The target was tRNA(adenine(34)) deaminase from Candidatus Pelagibacterales.

Target sequence: MPVSAIIVDPKSKKIIARAHNLSIRNKDPLAHAEILVIRKALKFLNKKRLDGMDIYCSLEPCVMCTSAIAFSQLRNIYFCAEDKASGGLINGPKLGFSKYLKYKFSFYYGFEENKFSKILVDFFKQKRK

Starting antibody Fv, with VH and VL each numbered sequentially: VH: QVQLVQSGAEVKKPGSSVKVSCKASGYTFLRNPIEWVRQAPGQGLEWMGIIRPYNGNADYNQRFKGRVTITADESTSTAYMELSSLRSEDTAVYYCARSPIKGILGFDLWGQGTLVTVSS VL: DIVMTQTPLSLSVTPGQPASISCRSSQSFLNSLLDSHLHWYLQKPGQSPQLLIYEVSKRASGVPDRFSGSGSGTDFTLKISRVEAEDVGVYYCMQTLQEPPTFGQGTKLEIK

Folding the sequences together gives this model.
């Protein structure tokens, strides 16, 4: 499965937005799932910030995406798999533990990939009705 | 050995404050949130708030209306919970607990509890 | 806040017999990832609570396999296949889906 991300409103329990990585297809090195889903959620909510919203990722965010999550003021980051080669949150520069980010977030990882995939499948079924 | 050790029991008068400490050992304090839960005598469990030592962010149960302050001292691996403007209904055992960042786990490690008695 | 309602509040069981505790939330969790935010604790007499089951059905380290959890949506269940004397205490469910995390009111298990 390609790298995917969703933004959830934990109060309403609804998926606000979803995206997949499009960097190769769009020839755009910034078109990561996390960047795309943040932009979609901001537009859908007509807001400048995502206070109180959670982001779920299939893979550990890189440095760029981790910083974008922080600037967006997302509440929690959940991700399934670590990315030891290209990750930036708990691997590489470990921005999740940095004191230098202006906007801070909480994060949790290691939830099961099949639970994440089921959310995407269930969301798709609801849209088809 | 992995543990959370809390400060001792306290007796307080209404209107005063109490500060309970929670010292972590045997694991990486910086990486794991500490949450606070209280239990009035014969009652259930009530969440008070959370501190994340790695970024210093705290969040609180709105029921306490700004009376609670939760902090962490990385250098001593100790979390603190301070409850102000004490009332008799604040008499309870106060627990600290670890909520690890790996997995969507519950509170997998608990302190021994600190009895705070508020009486005239 | 999400209210977690446990039934029964008290349970008296003959050793070796099964026990079942229900936990119902005031708001539906709706899907499998959000259901993962449901956990169970046991508080033995005179002790701190201890994690028993996390993410609905996963046993914490050292928890015997006679404990099992299940459920989805609004309804979650803890089962003990054969109650033993060491199982005495108060059982709590807890949701971590929304802040504040909230506990059920507790179920006291006693040996008959």
């Amino acid at each position: 499965m390609p790298v995917s991300a969703i933004i959830v409103d934990p109060k309403s329990k609804k998926i606000i937005a979803r995206a997949h990585n499009l960097s190769i297809r769009n020839k755009d090195p910034l078109a990561h799932a996390e960047i795309l889903v943040i932009r979609k959620a901001l537009k859908f909510l007509n807001k400048k910030r995502l206070d109180g919203m959670d982001i779920y990722c299939s893979l550990e965010p890189c440095v760029m995406c981790t910083s974008a999550i922080a600037f967006s003021q997302l509440r929690n980051i959940y991700f399934c798999a670590e990315d030891k080669a290209s990750g930036g949150l708990i691997n590489g520069p470990k921005l999740g533990f940095s004191k230098y980010l202006k906007y801070k977030f909480s994060f949790y990882y290691g939830f099961e990939e099949n639970k994440f995939s089921k959310i995407l499948v269930d969301f798709f079924k609801q849209k088809r009705k | 050995q992995v543990q959370l050790v809390q400060s001792g029991a306290e007796v307080k008068k209404p209107g005063s404050s109490v500060k309970v400490s929670c010292k972590a050992s045997g694991y990486t304090f910086l990486r794991n949130p500490i949450e606070w839960v209280r239990q009035a005598p014969g009652q259930g469990l009530e969440w008070m708030g959370i501190i994340r030592p790695y970024n210093g962010n705290a969040d609180y149960n709105q029921r306490f209306k700004g009376r609670v302050t939760i902090t962490a001292d990385e250098s001593t691996s100790t979390a603190y919970m301070e409850l102000s403007s004490l009332r008799s209904e604040d008499t309870a055992v106060y627990y600290c607990a670890r909520s690890p960042i790996k997995g969507i786990l519950g509170f997998d490690l608990w302190g021994q509890g600190t009895l705070v008695t508020v009486s005239s | 806040d999400i209210v977690m309602t446990q039934t029964p509040l008290s349970l008296s069981v003959t050793p070796g017999q099964p026990a079942s505790i229900s936990c119902r939330s005031s708001q539906s969790f709706l899907n499998s990832l959000l259901d993962s935010h449901l956990h169970w604790y046991l508080q033995k007499p005179g002790q701190s609570p201890q994690l028993l089951i996390y993410e609905v059905s996963k046993r914490a380290s050292g928890v015997p396999d006679r404990f099992s959890g299940s459920g989805s949506g609004t309804d979650f269940t803890l089962k003990i296949s054969r109650v033993e004397a060491e199982d005495v205490g108060v059982y709590y469910c807890m949701q971590t889906l929304q802040e504040p995390p909230t506990f059920g009111q507790g179920t006291k298990l006693e040996i008959k």

All structures and binding effects were computed rather than measured.

The first variant carried VH Y54H and K102E with VL S28T and L33F. In the starting template, VH Y54 lay against target F97 and F107 and hydrogen-bonded to the F107 backbone, while VH K102 rested on target Y109. VL S28 grazed target K13, and VL L33 sat among target Y56, F111 and I119. The predicted interaction lost much of its strength against the template. No reliable binding mode emerged, so the loss could not be traced to one change.

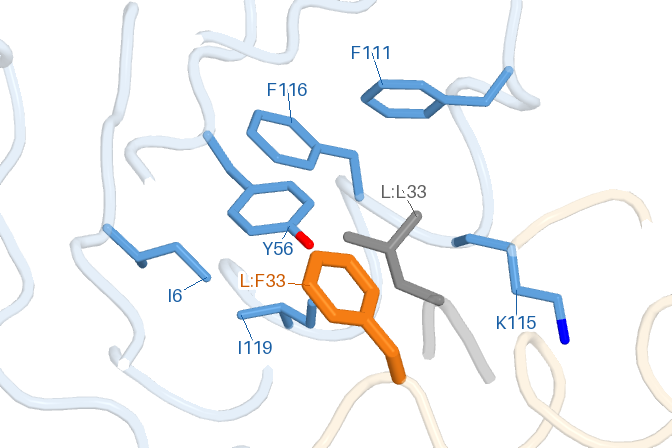
VL L33F is shown near target Y56, F111 and I119, with the old side chain gray, the new one orange and target residues blue. Each close-up shows one of several predicted models, with close polar atoms joined by dashes; some don't hold up in repeat predictions, and the text doesn't count them.

VH Y54F removed the hydroxyl that bonded to target F107, and VH I104M replaced a residue with no stable target contact. Set against the template, this variant had inferior predicted binding. VH F54 still touched both target phenylalanines, and VH M104 reached target Y108 and F111. However, the F107 hydrogen bond disappeared, as did one from VH N55 to the target F105 backbone. These losses may have outweighed the added nonpolar contact.

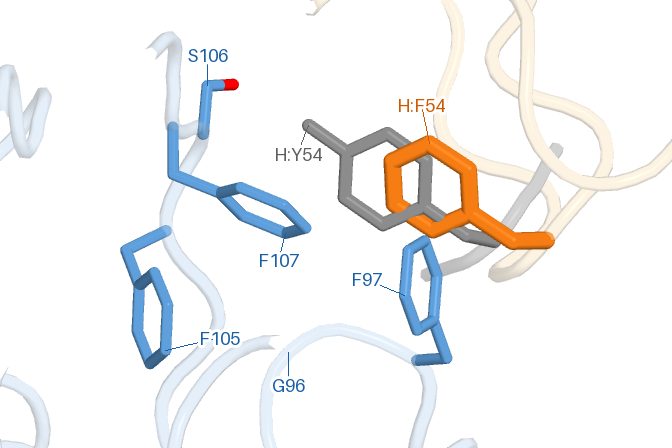
VH Y54F is shown beside target F97, F105 and F107.

VH Y54T replaced the ring lying on target F97 and F107, and VL L30R replaced a leucine resting on target K13. Introducing the pair sharply lowered the predicted affinity, and the complex could not be modelled with confidence. Threonine was perhaps too short to span the aromatic patch, and arginine may have been repelled by the lysine.

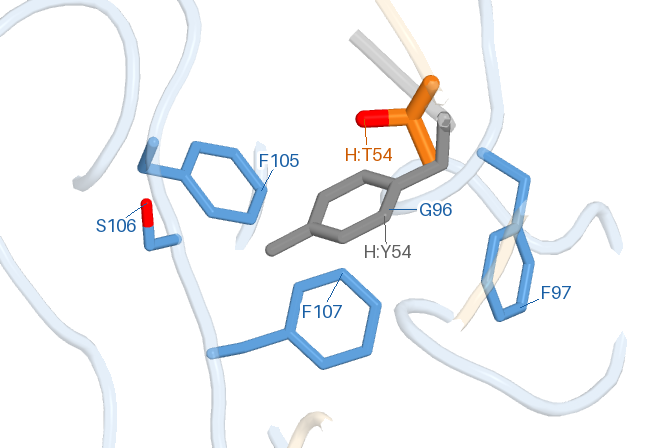
VH Y54T is overlaid on the template's pose near target F97 and F107.

The next variant combined VH Y54R and K102R, at the contacts with target F97, F107 and Y109, with VL N31S and L33I, whose original residues both touched target I119. Its modelled interaction was far weaker than the template's. Without a dependable structure, the effects of the four changes could not be separated.

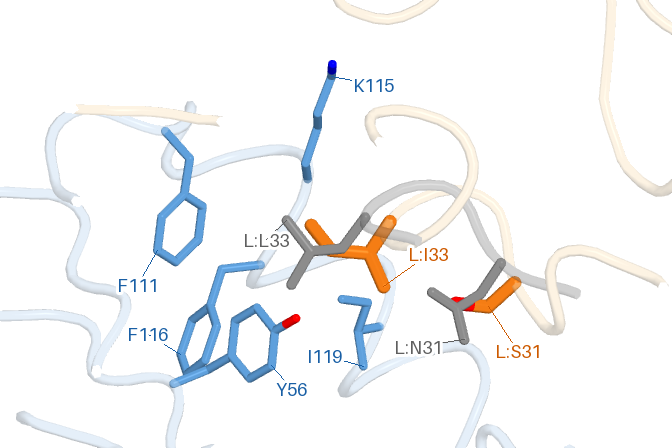
VL L33I and N31S are overlaid on the template's pose near target Y56, F111 and I119.

VH P33E changed a proline that only brushed target Y108, and VL N31L changed an asparagine lying against target I119. Compared with the template, the variant showed superior predicted binding, and both changes were carried forward. VH E33 pressed against target Y108 and hydrogen-bonded to it, whereas VL L31 merely grazed target K13. VL L33 gained contact with target K115, while VH R52 and VL H37 lost packing against target S106 and Y78, respectively. A carboxylate is a good acceptor for a tyrosine hydroxyl, which offered a plausible reason for the gain, although neither change was tested alone.

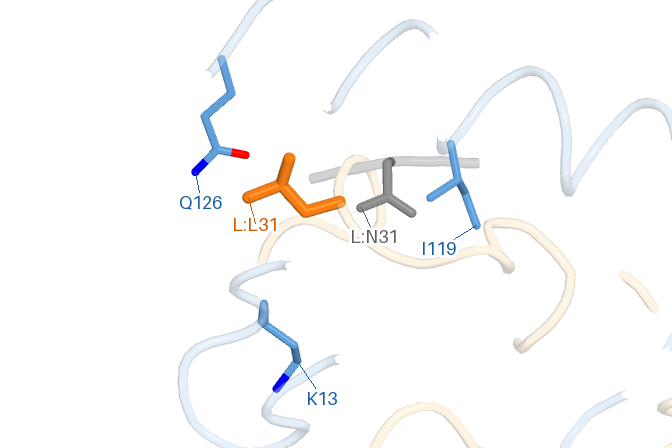
VL N31L is shown with target K13, I119 and Q126.

VH R52Y replaced an arginine that hydrogen-bonded to target S106 and Y108 in the new template, and VH K102L replaced the lysine on target Y109. Together they greatly reduced the predicted affinity. The Fv could not be placed reliably, so loss of the arginine's hydrogen bonds remained only a possible cause.

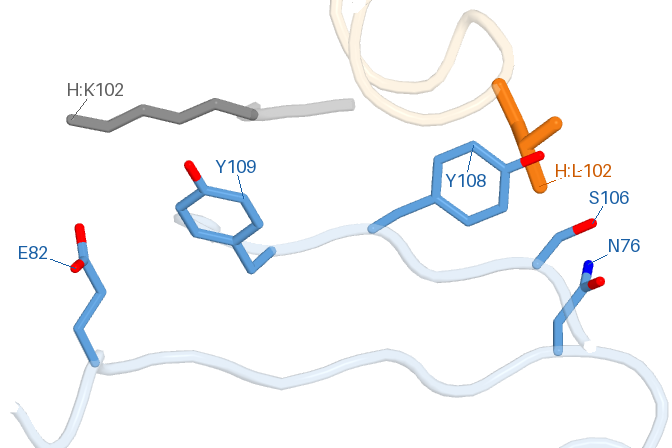
VH K102L is overlaid on the template's pose near target Y108 and Y109.

VH Y54G and I101P were tested with VL S32L and L33V. VH Y54 had covered target F97, S106 and F107, and VH I101 had run along target F107 to Y109, forming a main-chain hydrogen bond with Y109. VL S32 had skimmed target I119, and VL L33 had contacted target Y56, F111, K115 and I119. The computed interaction lost a great deal of strength, and no convincing complex was obtained. Proline lacks an amide hydrogen and might have disrupted pairing with the target strand, while glycine left no side chain for the aromatic patch.

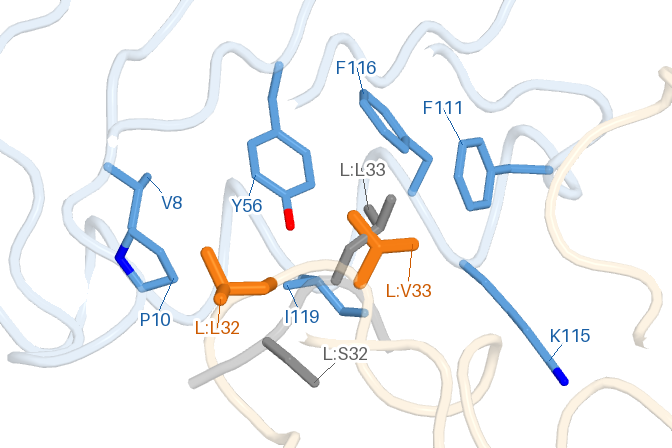
VL L33V and S32L are shown near target Y56, F111, K115 and I119.

VH Y54F, at target F97 and F107, was next combined with VL S32G, S36N and Q98M. The original VL residues made only glancing contacts: S32 with target I119, S36 with target K115, and Q98 with target P10 and K13. Predicted binding was inferior to the template's. VL N36 and M98 settled against target K115 and P10, respectively, VL G32 stayed peripheral, and VH I101 gained target F97. VH F54 again lacked the backbone hydrogen bond and also lost target S106, which may have offset the extra packing.

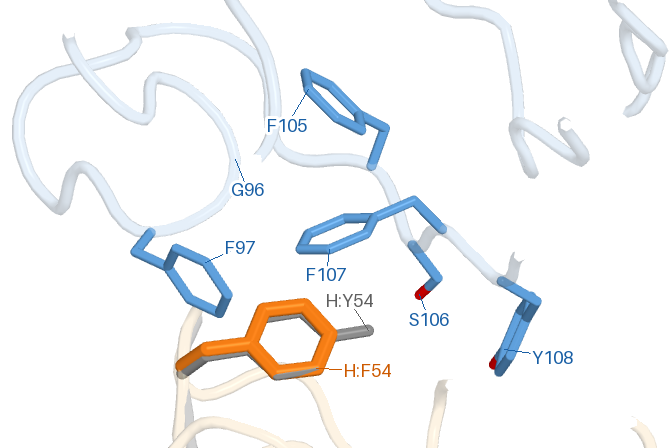
VH Y54F is shown with target F97, S106 and F107.

VH S99R altered a residue with no persistent target contact, and VL Q98L altered the glutamine skirting target P10 and K13. Introducing them raised the predicted affinity, and this variant became the template. VH R99 and L105 both met target Y108, and VL L98 lay against target P10 and K11. VH I101 gained target F97, and VH R52 packed against target S106 but lost its bond to Y108. Fuller burial of the tyrosine and of the target loop probably helped. VH Y54 lost its contact with target S106 and its bond to F107, suggesting that this bond was not indispensable.

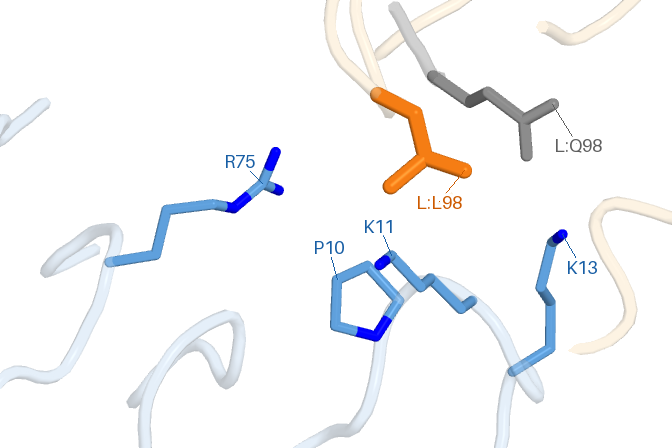
VL Q98L is shown beside target P10, K11, K13 and R75.

Another variant carried VH E33V, R52N, I101F and G103M. VH E33 and R52 had hydrogen-bonded to target Y108 and S106, respectively, while VH I101 and G103 had paired with the target Y109 backbone. The predicted interaction fell far below the template's in strength. Both main-chain bonds survived, but VH V33 and N52 made no lasting contact, VH F101 no longer touched target Y108, and the hydrogen bond from VL L97 to target R75 was lost. Backbone pairing thus seemed insufficient without the surrounding side-chain contacts.

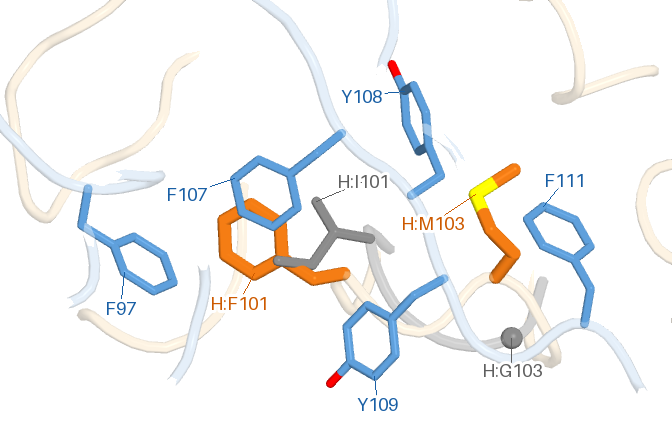
VH I101F and G103M are shown with target F97, F107, Y108 and Y109.

VH R31G, G56V and P100G were combined with VL S32N. VH R31 had rested on target F97, close to the like charge of target K94, while VH G56 and P100 had brushed target K99 and Y108, respectively. VL S32 had contacted target K118 and made a backbone hydrogen bond with target D122. Against the template, computed binding was inferior. VH G31 scarcely reached target F97, VL N32 only skimmed target K115 and I119, and the other two positions remained marginal. The lost contacts probably outweighed a new bond between VH N55 and target K104.

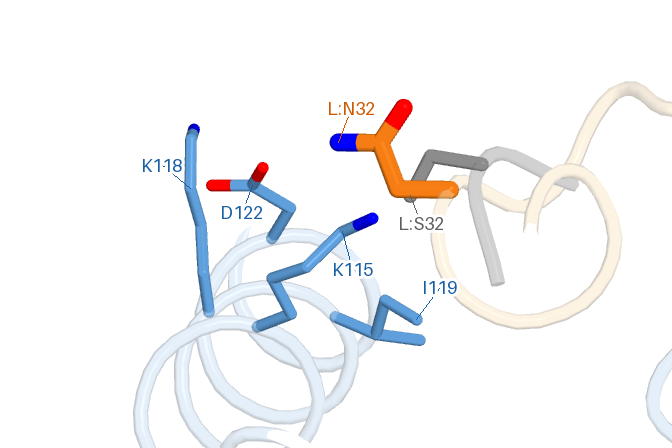
VL S32N is shown with target K115, K118, I119 and D122.

VH Y54I replaced the ring on target F97 and F107, and VL S36D replaced a serine at the fringe of target K115. These changes lowered the predicted affinity. VL D36 formed a salt bridge with target K115, but the bridge between VL K58 and target E112 was lost. VH I54 kept only target F97, and VH R52 and N55 lost their packing on target S106 and bond to target F105, respectively. The variant appeared to trade one ion pair for another while loosening CDR-H2.

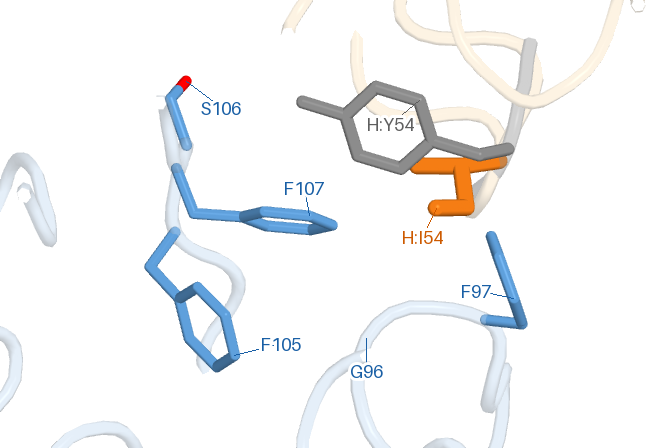
VH Y54I is shown near target F97, F105, S106 and F107.

VH R52W was tested with VL Q27S, L33E and L98K. VH R52 and VL Q27 had hydrogen-bonded to target S106 and K13, respectively. VL L33 had touched target Y56 and I119, and VL L98 had touched target P10 and K11. The modelled interaction was much weaker than the template's and yielded no trustworthy geometry. Possible causes included lost hydrogen bonds, a carboxylate on a largely nonpolar patch and a lysine beside target K11.

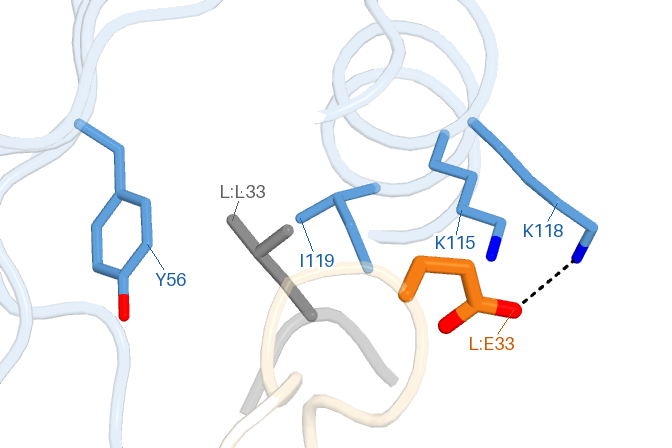
VL L33E is shown with target Y56, K115, K118 and I119.

VH K102R and L105P were combined with VL L33I and T96S. VH K102 and L105 had contacted target Y109 and Y108, respectively, VL L33 had lain against target Y56 and I119, and VL T96 had no stable target partner. Predicted binding was superior to the template's, and all four changes were retained. VH R102 stayed on target Y109 and VL I33 added target K115, whereas VH P105 and VL S96 made no sustained contact. Elsewhere, VH L30 reached target F97, VH N55 shifted from target K104 to Y103, and VH N57 bonded to the target K104 backbone, suggesting a favorable adjustment of the loops. Because VH K102R and VL L33I were tolerated here, their earlier failure more likely reflected the accompanying VH Y54R or VL N31S, although the template differed.

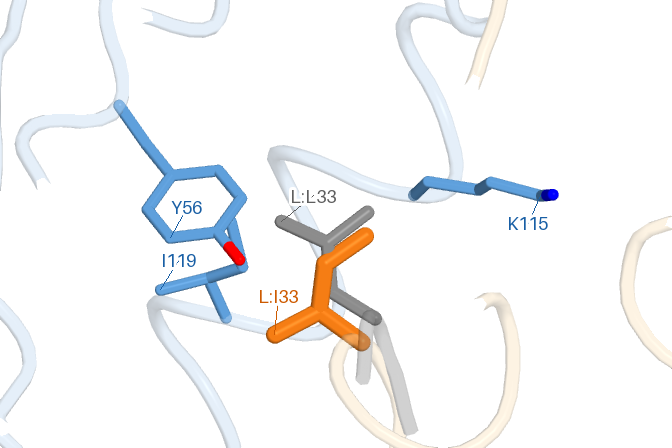
VL L33I is shown beside target Y56, K115 and I119.

VH R31L replaced the arginine on target F97 near K94, and VH E33L replaced the glutamate bonded to target Y108. Introducing the two leucines reduced the predicted affinity. Both kept their aromatic partners, but the Y108 hydrogen bond vanished, along with the VH L30 contact and the bonds from VH N55 and N57 to the target backbone. Any relief of charge repulsion apparently failed to compensate.

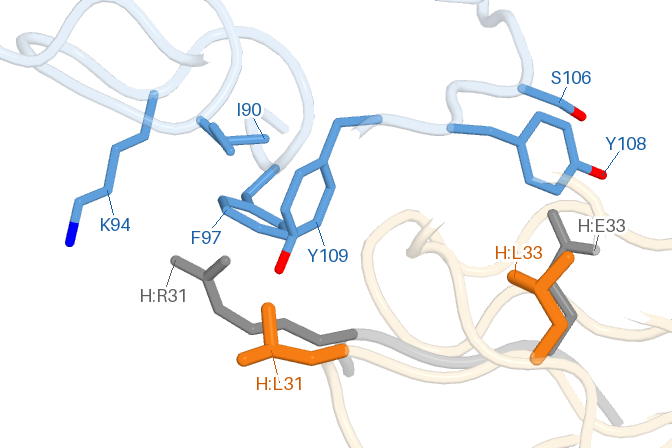
VH R31L and E33L are shown with target K94, F97 and Y108.

The best design carried VH P33E, S99R, K102R and L105P with VL N31L, L33I, T96S and Q98L. It was predicted to bind far better than the starting Fv, and its interface was modelled with confidence.

Final sequence: VH: QVQLVQSGAEVKKPGSSVKVSCKASGYTFLRNEIEWVRQAPGQGLEWMGIIRPYNGNADYNQRFKGRVTITADESTSTAYMELSSLRSEDTAVYYCARRPIRGIPGFDLWGQGTLVTVSS VL: DIVMTQTPLSLSVTPGQPASISCRSSQSFLLSILDSHLHWYLQKPGQSPQLLIYEVSKRASGVPDRFSGSGSGTDFTLKISRVEAEDVGVYYCMQSLLEPPTFGQGTKLEIK

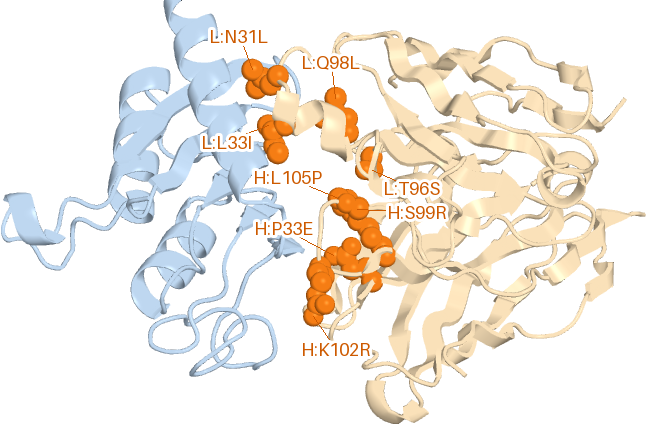
The final complex is shown with the target pale blue, the binder pale orange and side chains differing from the start as orange spheres.

Overall, the predictions favored a binder whose VH gripped the target strand from S106 to Y109. VH I101 and G103 paired with its backbone, VH R52 and E33 supplied hydrogen bonds to target S106 and Y108, and the long side chains of VH R99 and R102 covered its tyrosines. Tyrosine was preferred at VH 54, where it met target F97, Y103 and F107 and, in the final model, again bonded to the F107 backbone.

On VL, the models favored aliphatic side chains: L31 against target V8, K13 to I15 and D122 in the final complex, I33 against target Y56 and I119, and L98 against target P10 and K11. Polar contacts flanked these, with hydrogen bonds from VL Q27 and S32 to target K13 and D122, and salt bridges from VL E55 and K58 to target K115 and E112.

The predictions disfavored every variant that replaced VH R31, E33, R52, Y54 or I101, or VL S32, although none of these changes was isolated. They also argued against seeking extra packing or a new salt bridge at the expense of the CDR-H2 contacts.